Designing a nanobody against a Lactobacillaceae DUF2187 domain-containing protein

The target, from a DUF2187 domain-containing protein: MEREFLTGTRIILRNGFKLTVRESTREIINQGLSSDRIIVTRPYLGKIQRINVEWNDMAKLVAIEENDIYQ

The starting nanobody, numbered sequentially along its chain: EVQLVESGGGLVQPGGSLRLSCAASDYTFNIIITGWYRQAPGKGREFVAAIFRDGSTKYADSVKGRFTISRDNSKNTVYLQMNSLRAEDTAVYYCAAFEGRGDIDIYWGQGTQVTVSS

Folding the sequences together gives this model.
């Protein structure tokens, strides 16, 4: 219990496309249980990009380490 | 793999009731959350209600007090009792199941239409 890693998520969409985001799987699920919109963020071209993802497009949420979000 | 089949939708007058069912076709050991969502034309899917493995529940504010989610484990079925229905409840209702612990698989049913009209 000395340290907790923050983890991001690889979202796998039903069409097979993948999106790597800063939000944890728990954060994404919590949004889906309290909101009609899923808003996630990723680093892109030196900035943080905000992305709306349709809940019904998601097939799988894969937990990843924070370092995998940033190249 | 989990397959979900919704049933129980239909046409009902305002103030009426319907009971939706979401039957899982198979093995449900790792299902941690089963929920109901709805989608009106031109809108995204909005959360309605969820039931957790431990039996706890959560509801959207718009349905609290009118809708009740429940589960019958002997039938692998989750229900949504919808009372005091309103025109704004008109939508396609989808059940969703969340499976796993670290990585989460998400399964959606095909949807069942609920129409509330006088």

All structures and binding effects here are computational predictions, with no experimental measurements behind them.

1. Problem: Is binding to the target enhanced by mutating the binder's Phe98 to Trp in CDR3? Solution: No, predicted binding is diminished, and the starting nanobody remains the parent sequence. Both rings rest against target Ile29 and Trp55, but with Trp in place, binder Ile104 loses touch with target Ile29. The larger indole may crowd this hydrophobic patch.

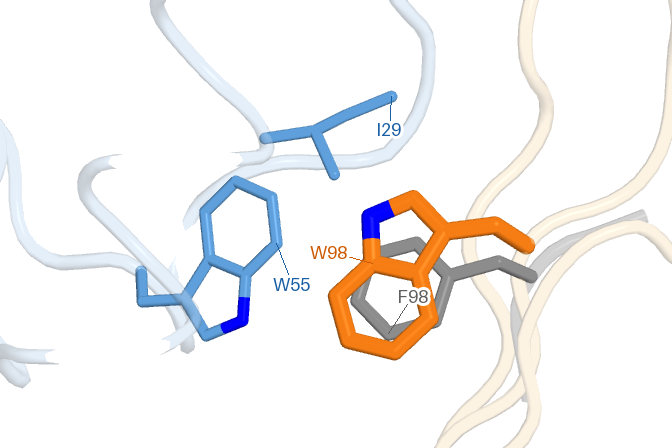
Phe98 to Trp, with the old side chain in gray, the new one in orange, and target Ile29 and Trp55 in blue. These views use one predicted model apiece and draw its polar contacts as dashes; only those that persist from model to model count as bonds in the text.

2. Problem: Is weaker binding expected with Ile106 to Thr in CDR3? Solution: Yes, much weaker binding is predicted, and the parent stays. Ile106 nestles against target Trp55, Ala59 and Leu61 and shares a backbone hydrogen bond with Ala59. The candidate cannot be placed reliably on the target, but a smaller, polar threonine probably covers this nonpolar surface poorly.

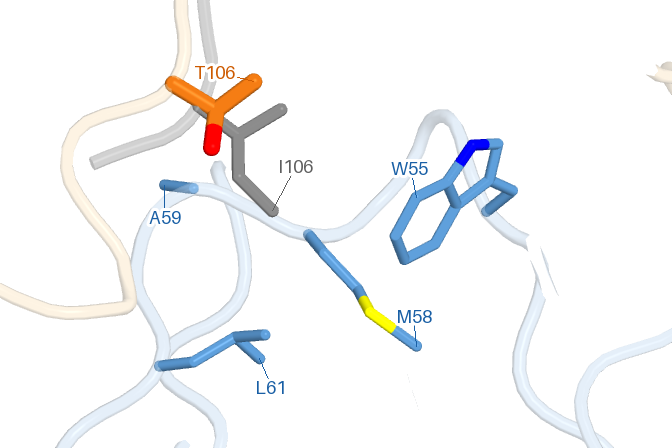
Ile106 to Thr, overlaid on the parent's pose, with target Trp55, Met58, Ala59 and Leu61.

3. Problem: Do Phe98 to Asn, Asp103 to His and Asp105 to Pro, all in CDR3, strengthen the binder's hold? Solution: No, predicted binding gets far weaker, and none is kept. In the parent, Phe98 meets target Ile29 and Trp55, Asp103 meets target Val62 and Ala63, and Asp105 lies against target Lys60. No dependable complex emerges. Proline could distort the neighboring backbone pairing, but the three effects cannot be separated.

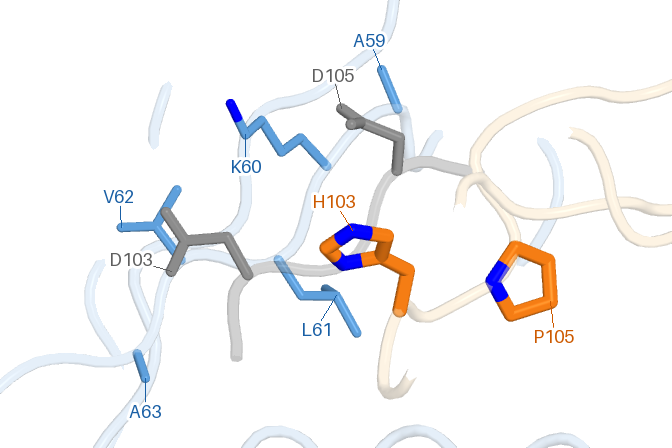
Asp103 to His and Asp105 to Pro, overlaid on the parent's pose, with target Ala59 through Ala63.

4. Problem: Is binding preserved with Ile104 to Arg in CDR3? Solution: No, it is predicted to be greatly reduced, so Ile104 stays. Isoleucine touches target Ile29 and pairs its backbone with that of target Leu61. Where arginine would sit is uncertain, but a long, charged side chain seems ill suited to these hydrophobic neighbors.

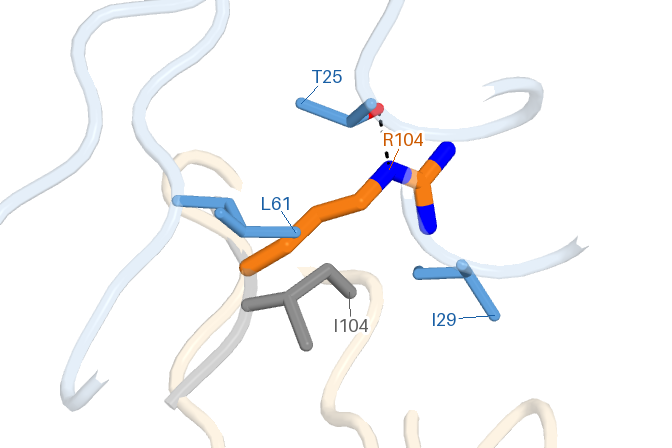
Ile104 to Arg, with target Thr25, Ile29 and Leu61.

5. Problem: Is binding enhanced by Asp103 to Tyr in CDR3? Solution: No, computed binding is sharply diminished, and the mutation is dropped. Aspartate leans on target Val62 and hydrogen-bonds to the backbone of target Ala63. The candidate has no clear binding mode; a bulky ring plausibly cannot reproduce the fit of a short carboxylate.

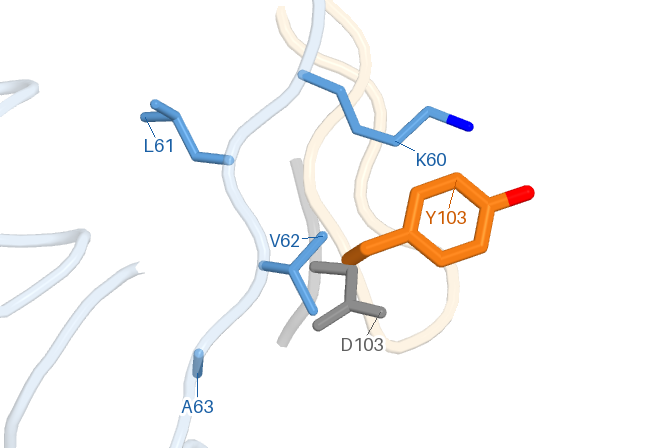
Asp103 to Tyr, with target Lys60, Leu61, Val62 and Ala63.

6. Problem: Is weaker binding expected from Phe52 to Asp in CDR2, with Phe98 to Ser and Gly102 to Ser in CDR3? Solution: Yes, far weaker binding is predicted, and the parent stands. Phe52 covers target Leu33, Phe98 covers target Ile29 and Trp55, and Gly102 only grazes the target. The new contacts cannot be established. Trading aromatic rings for small polar groups likely costs hydrophobic packing, though no mutation can be singled out.

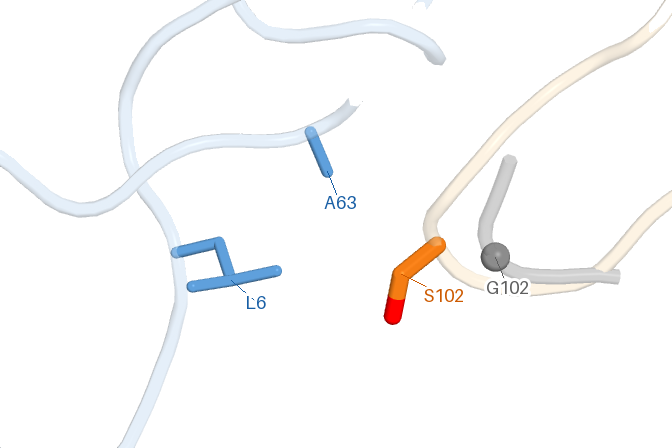
Gly102 to Ser, with target Leu6 and Ala63.

7. Problem: Does Lys58 to Arg in CDR2 strengthen the hold on the target? Solution: No, predicted binding stays roughly where it is, and Lys58 remains. Both side chains lie against target Leu33. Lysine hydrogen-bonds to that residue's backbone, whereas arginine bonds to target Asn30, apparently an even exchange.

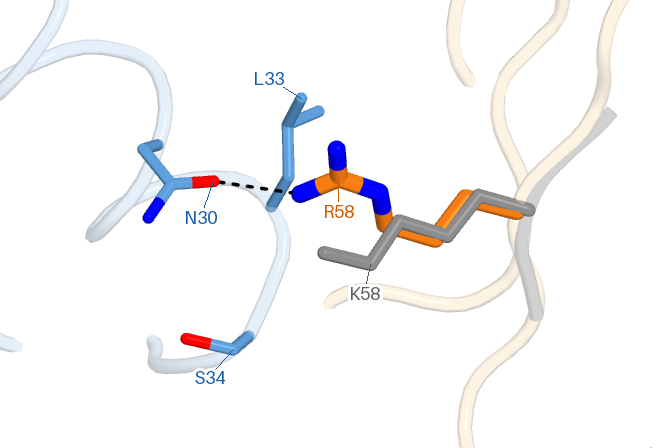
Lys58 to Arg, with target Asn30, Leu33 and Ser34.

8. Problem: Is binding preserved with Asn30 to Ser in CDR1, Arg53 to Leu in CDR2 and Ile104 to Val in CDR3? Solution: Yes, it is essentially preserved in the prediction, and the parent is unchanged. Binder positions 30 and 53 make no lasting target contact before or after. Valine keeps the contact with target Ile29 and the backbone bond to target Leu61, suggesting that a smaller branched hydrophobe suffices.

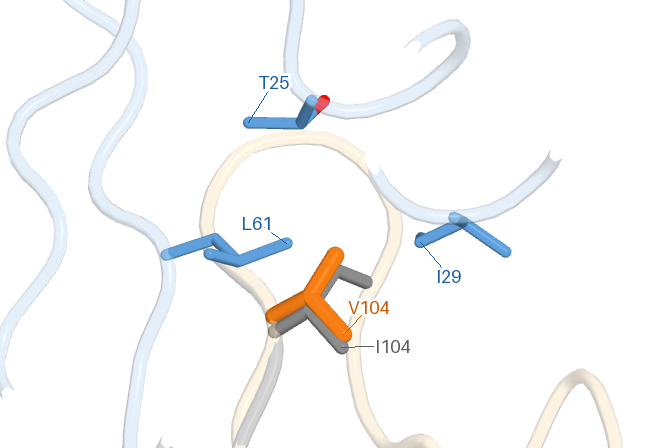
Ile104 to Val, with target Thr25, Ile29 and Leu61.

9. Problem: Is binding enhanced by Phe29 to Tyr in CDR1? Solution: Yes, predicted binding is enhanced, and this candidate becomes the parent sequence. Neither ring engages the target consistently, although the backbone of binder Gly102 gains a hydrogen bond to target Thr25. An indirect effect on loop shape is possible, but direct contacts do not explain the gain.

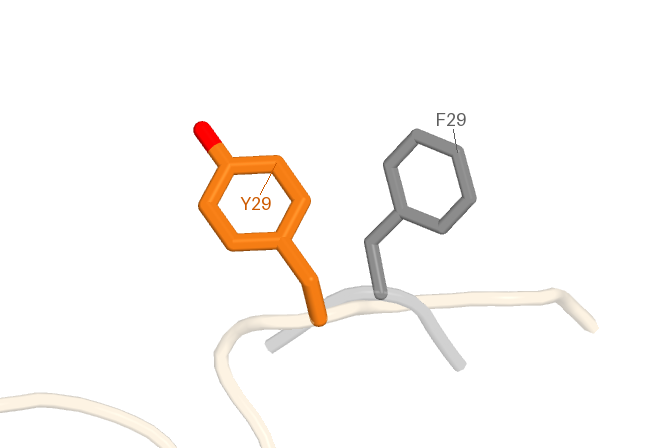
Phe29 to Tyr, with no target residue near enough to draw.

10. Problem: Is the candidate with Asp103 to Gly in CDR3 expected to bind less well than the parent sequence? Solution: Yes, much weaker binding is predicted, so Asp103 stays. Glycine gives up the contacts with target Val62 and Ala63 and merely brushes target Leu61. Binder Tyr37 also stops packing against target Gly32, and binder Gly102 loses its bond to target Thr25. Removing the side chain may both unanchor and loosen the loop.

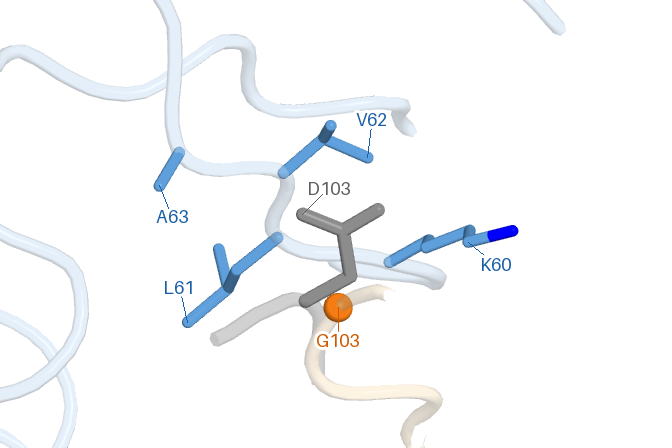
Asp103 to Gly, with target Lys60, Leu61, Val62 and Ala63.

11. Problem: Does Phe98 to Pro in CDR3 strengthen the binder's hold? Solution: No, modelled binding gets far weaker, and the mutation is discarded. There is no trustworthy complex to inspect. Proline probably cannot reach target Ile29 and Trp55 as phenylalanine does, and it may distort the backbone at the base of the loop.

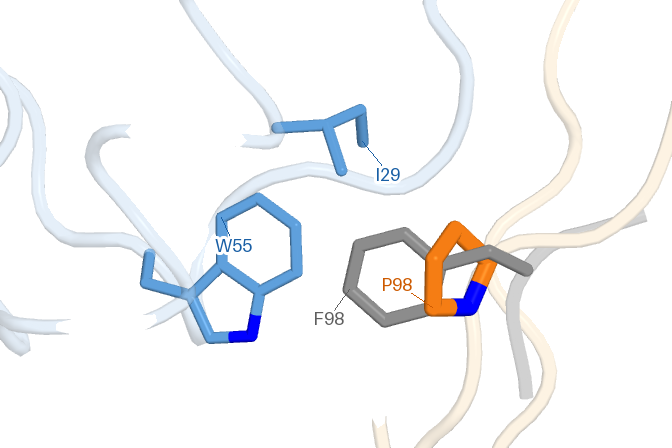
Phe98 to Pro, with target Ile29 and Trp55.

12. Problem: Is binding preserved with Phe98 to Tyr in CDR3? Solution: No, predicted binding is reduced, and the parent stays. Tyrosine retains the contacts with target Ile29 and Trp55 and adds a hydrogen bond to Trp55, but binder Ile106 loses its packing against that tryptophan. The new polar bond seemingly fails to repay the disturbed hydrophobic fit.

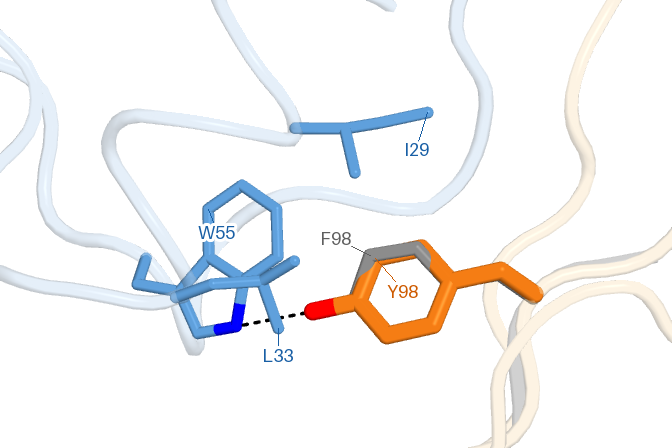
Phe98 to Tyr, with target Ile29, Leu33 and Trp55.

13. Problem: Is binding enhanced by Phe98 to Leu in CDR3? Solution: Yes, computed binding is enhanced, and Leu98 joins Tyr29 in the parent sequence. Leucine touches the same target residues, Ile29 and Trp55, while the bond from binder Gly102 to target Thr25 disappears. With no new contact to credit, one can only infer that a compact aliphatic side chain fits here more comfortably than an aromatic ring.

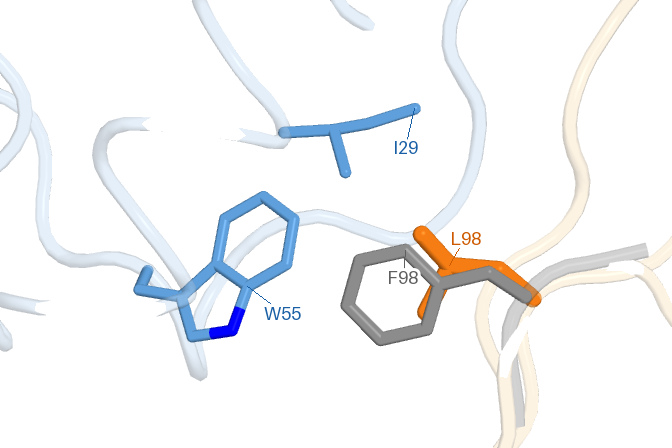
Phe98 to Leu, with target Ile29 and Trp55.

14. Problem: Is weaker binding expected from Arg53 to Lys in CDR2, with Gly100 to Lys and Gly102 to Glu in CDR3? Solution: No, better binding is predicted, and all three enter the parent sequence. Gly102 only skims target Leu61 and Ala63, and neither the other old residues nor the new ones hold a steady contact. Binder Ile104 gains packing against target Leu61, while binder Asp105 no longer packs against target Lys60, though the two share a salt bridge. Replacing glycines may stiffen the loop, but no single mutation can take the credit.

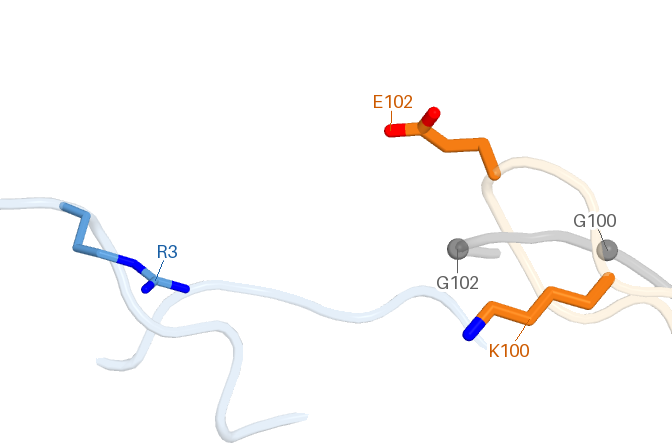
Gly102 to Glu and Gly100 to Lys, with target Arg3.

15. Problem: Do Phe52 to Trp in CDR2, plus Asp103 to Glu and Asp105 to Ser in CDR3, strengthen the hold? Solution: No, predicted binding stays about level, and none is adopted. Trp52 still covers target Leu33. Glu103 touches target Lys60 and Val62, as Asp103 now does, and takes over the salt bridge to Lys60 that Ser105 cannot make. Binder Ile104 trades packing against target Ile29 and Leu61 for Thr25, and binder Ile106 loses packing against target Ala59 while its backbone bonds to target Arg14. Gains and losses appear to cancel.

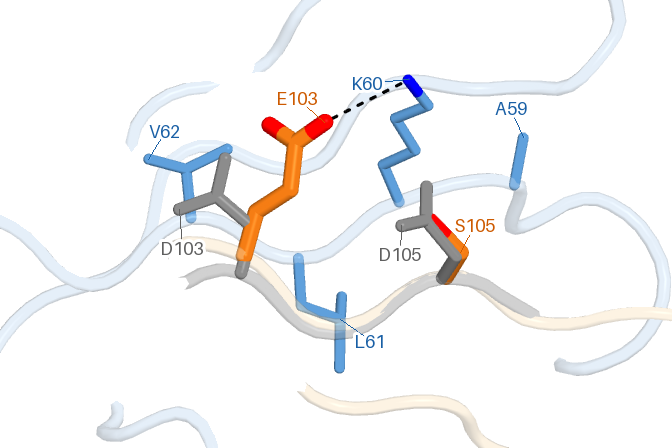
Asp103 to Glu and Asp105 to Ser, with target Ala59 through Val62.

16. Problem: Is binding preserved with Ile106 to Phe in CDR3? Solution: No, it is predicted to be reduced, so Ile106 stays. Phenylalanine keeps the same target partners, Trp55, Met58, Ala59 and Leu61, and the backbone bond. Binder Ile104 gains contact with target Thr25, but binder Leu98 parts from target Trp55, binder Phe47 parts from target Ser34, and binder Lys58 loses its bond to target Leu33. The extra bulk may shift the surrounding interface.

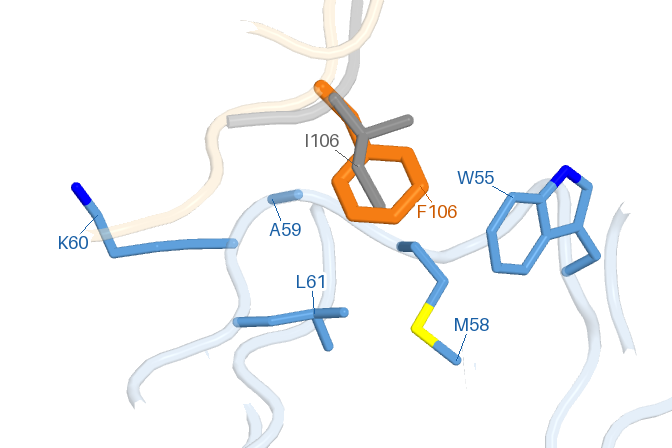
Ile106 to Phe, with target Trp55 and Met58 through Leu61.

17. Problem: Is binding enhanced by combining Leu98 to Tyr, Ile104 to Phe and Ile106 to Phe in CDR3? Solution: No, expected binding is greatly diminished, and the parent stands. Its three aliphatic residues cover the patch around target Ile29, Trp55 and Leu61. The candidate finds no convincing placement, perhaps because three rings overfill that space. Tyr98 and Phe106 are each unfavorable alone, whereas the effect of Phe104 is not isolated.

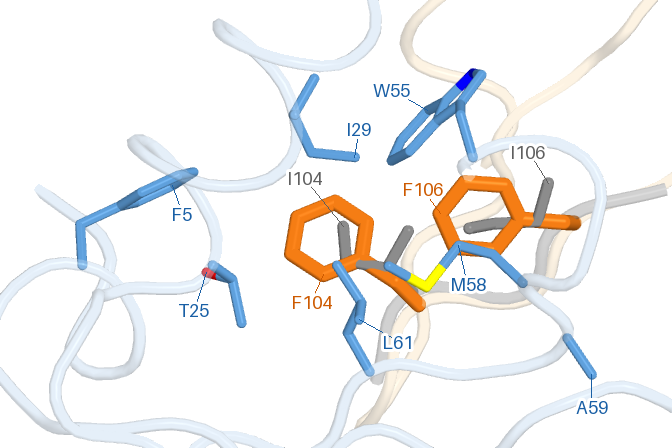
Ile106 to Phe and Ile104 to Phe, with target residues including Ile29, Trp55 and Leu61.

18. Problem: Is weaker binding expected on reverting Leu98 to Phe in CDR3? Solution: Yes, weaker binding is predicted, and Leu98 stays. Both residues touch target Ile29 and Trp55. Packing returns between binder Tyr37 and target Gly32, and between binder Asp105 and target Lys60, but binder Phe47 leaves target Ser34 and binder Lys58 loses its bond to target Leu33. Leucine's advantage in a second background supports the idea of a better fit.

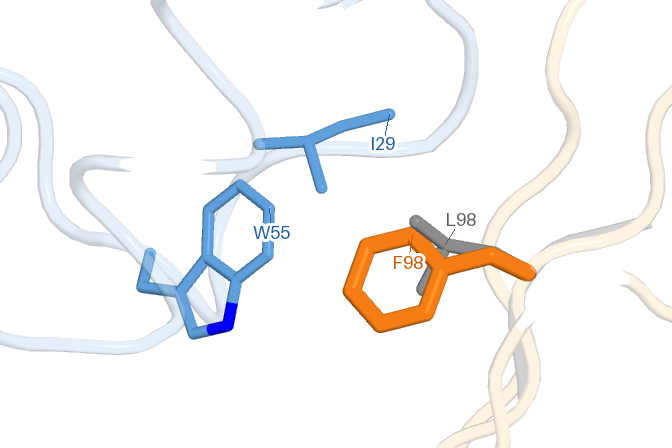
Leu98 to Phe, with target Ile29 and Trp55.

19. Problem: Do Phe52 to Tyr in CDR2, plus Leu98 to Tyr and Asp105 to Tyr in CDR3, strengthen the hold? Solution: No, predicted binding gets far weaker, and none is kept. Tyr52 still meets target Leu33, and Tyr98 keeps leucine's partners while adding a hydrogen bond to target Trp55. Tyr105 replaces the salt bridge to target Lys60 with packing and a hydrogen bond. Binder Phe47 loses target Ser34, and binder Ile106 loses target Trp55, as in candidate 12. Tyr98 thus probably contributes to the drop, which occurs even though binder Asp103 picks up the salt bridge.

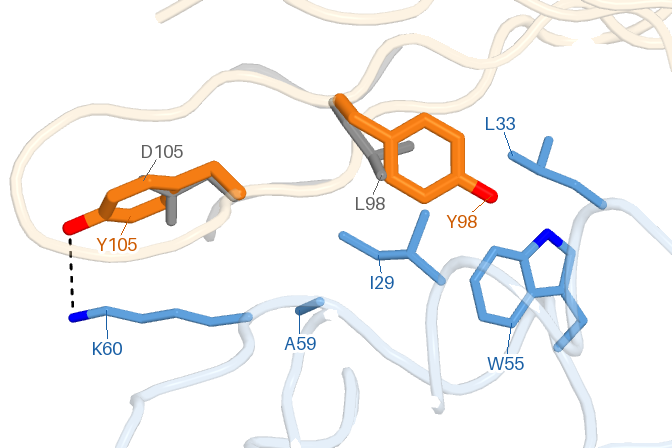
Leu98 to Tyr and Asp105 to Tyr, with target Ile29, Leu33, Trp55, Ala59 and Lys60.

The best design overall is candidate 14: EVQLVESGGGLVQPGGSLRLSCAASDYTYNIIITGWYRQAPGKGREFVAAIFKDGSTKYADSVKGRFTISRDNSKNTVYLQMNSLRAEDTAVYYCAALEKREDIDIYWGQGTQVTVSS

It carries Phe29 to Tyr, Arg53 to Lys, Phe98 to Leu, Gly100 to Lys and Gly102 to Glu. It is predicted to bind far better than the starting nanobody, and its interface is modelled with confidence.

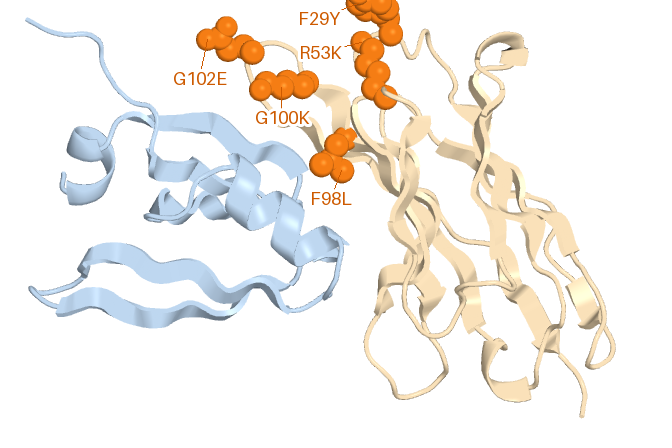
The final complex, with the target in pale blue, the binder in pale orange, and side chains that differ from the start as orange spheres.

The predictions favor a binder that covers target Ile29, Trp55 and Leu61 with medium-sized aliphatic side chains from CDR3: Leu at 98, Ile at 106, and Ile or perhaps Val at 104. The backbones of binder residues 104 and 106 pair with the target strand at Leu61 and Ala59. Alongside them, the predictions favor an acidic residue at 103 and accommodate a salt bridge to target Lys60 from either 103 or 105.

Around this core, binder Ile33, Phe47, Phe52 and Lys58 surround target Leu33, while framework Tyr37, Arg45 and Trp108 engage the region of target Trp55 and Asn56. Most of these are never varied, so their preferences remain open. Loop positions without steady target contact can also improve predicted binding, for reasons that are unclear.

The predictions disfavor aromatic rings or proline at binder position 98, Thr or Phe at 106, Arg at 104, and Gly or Tyr at 103. Next to target Trp55, they favor a snug hydrophobic fit over extra bulk or an added hydrogen bond.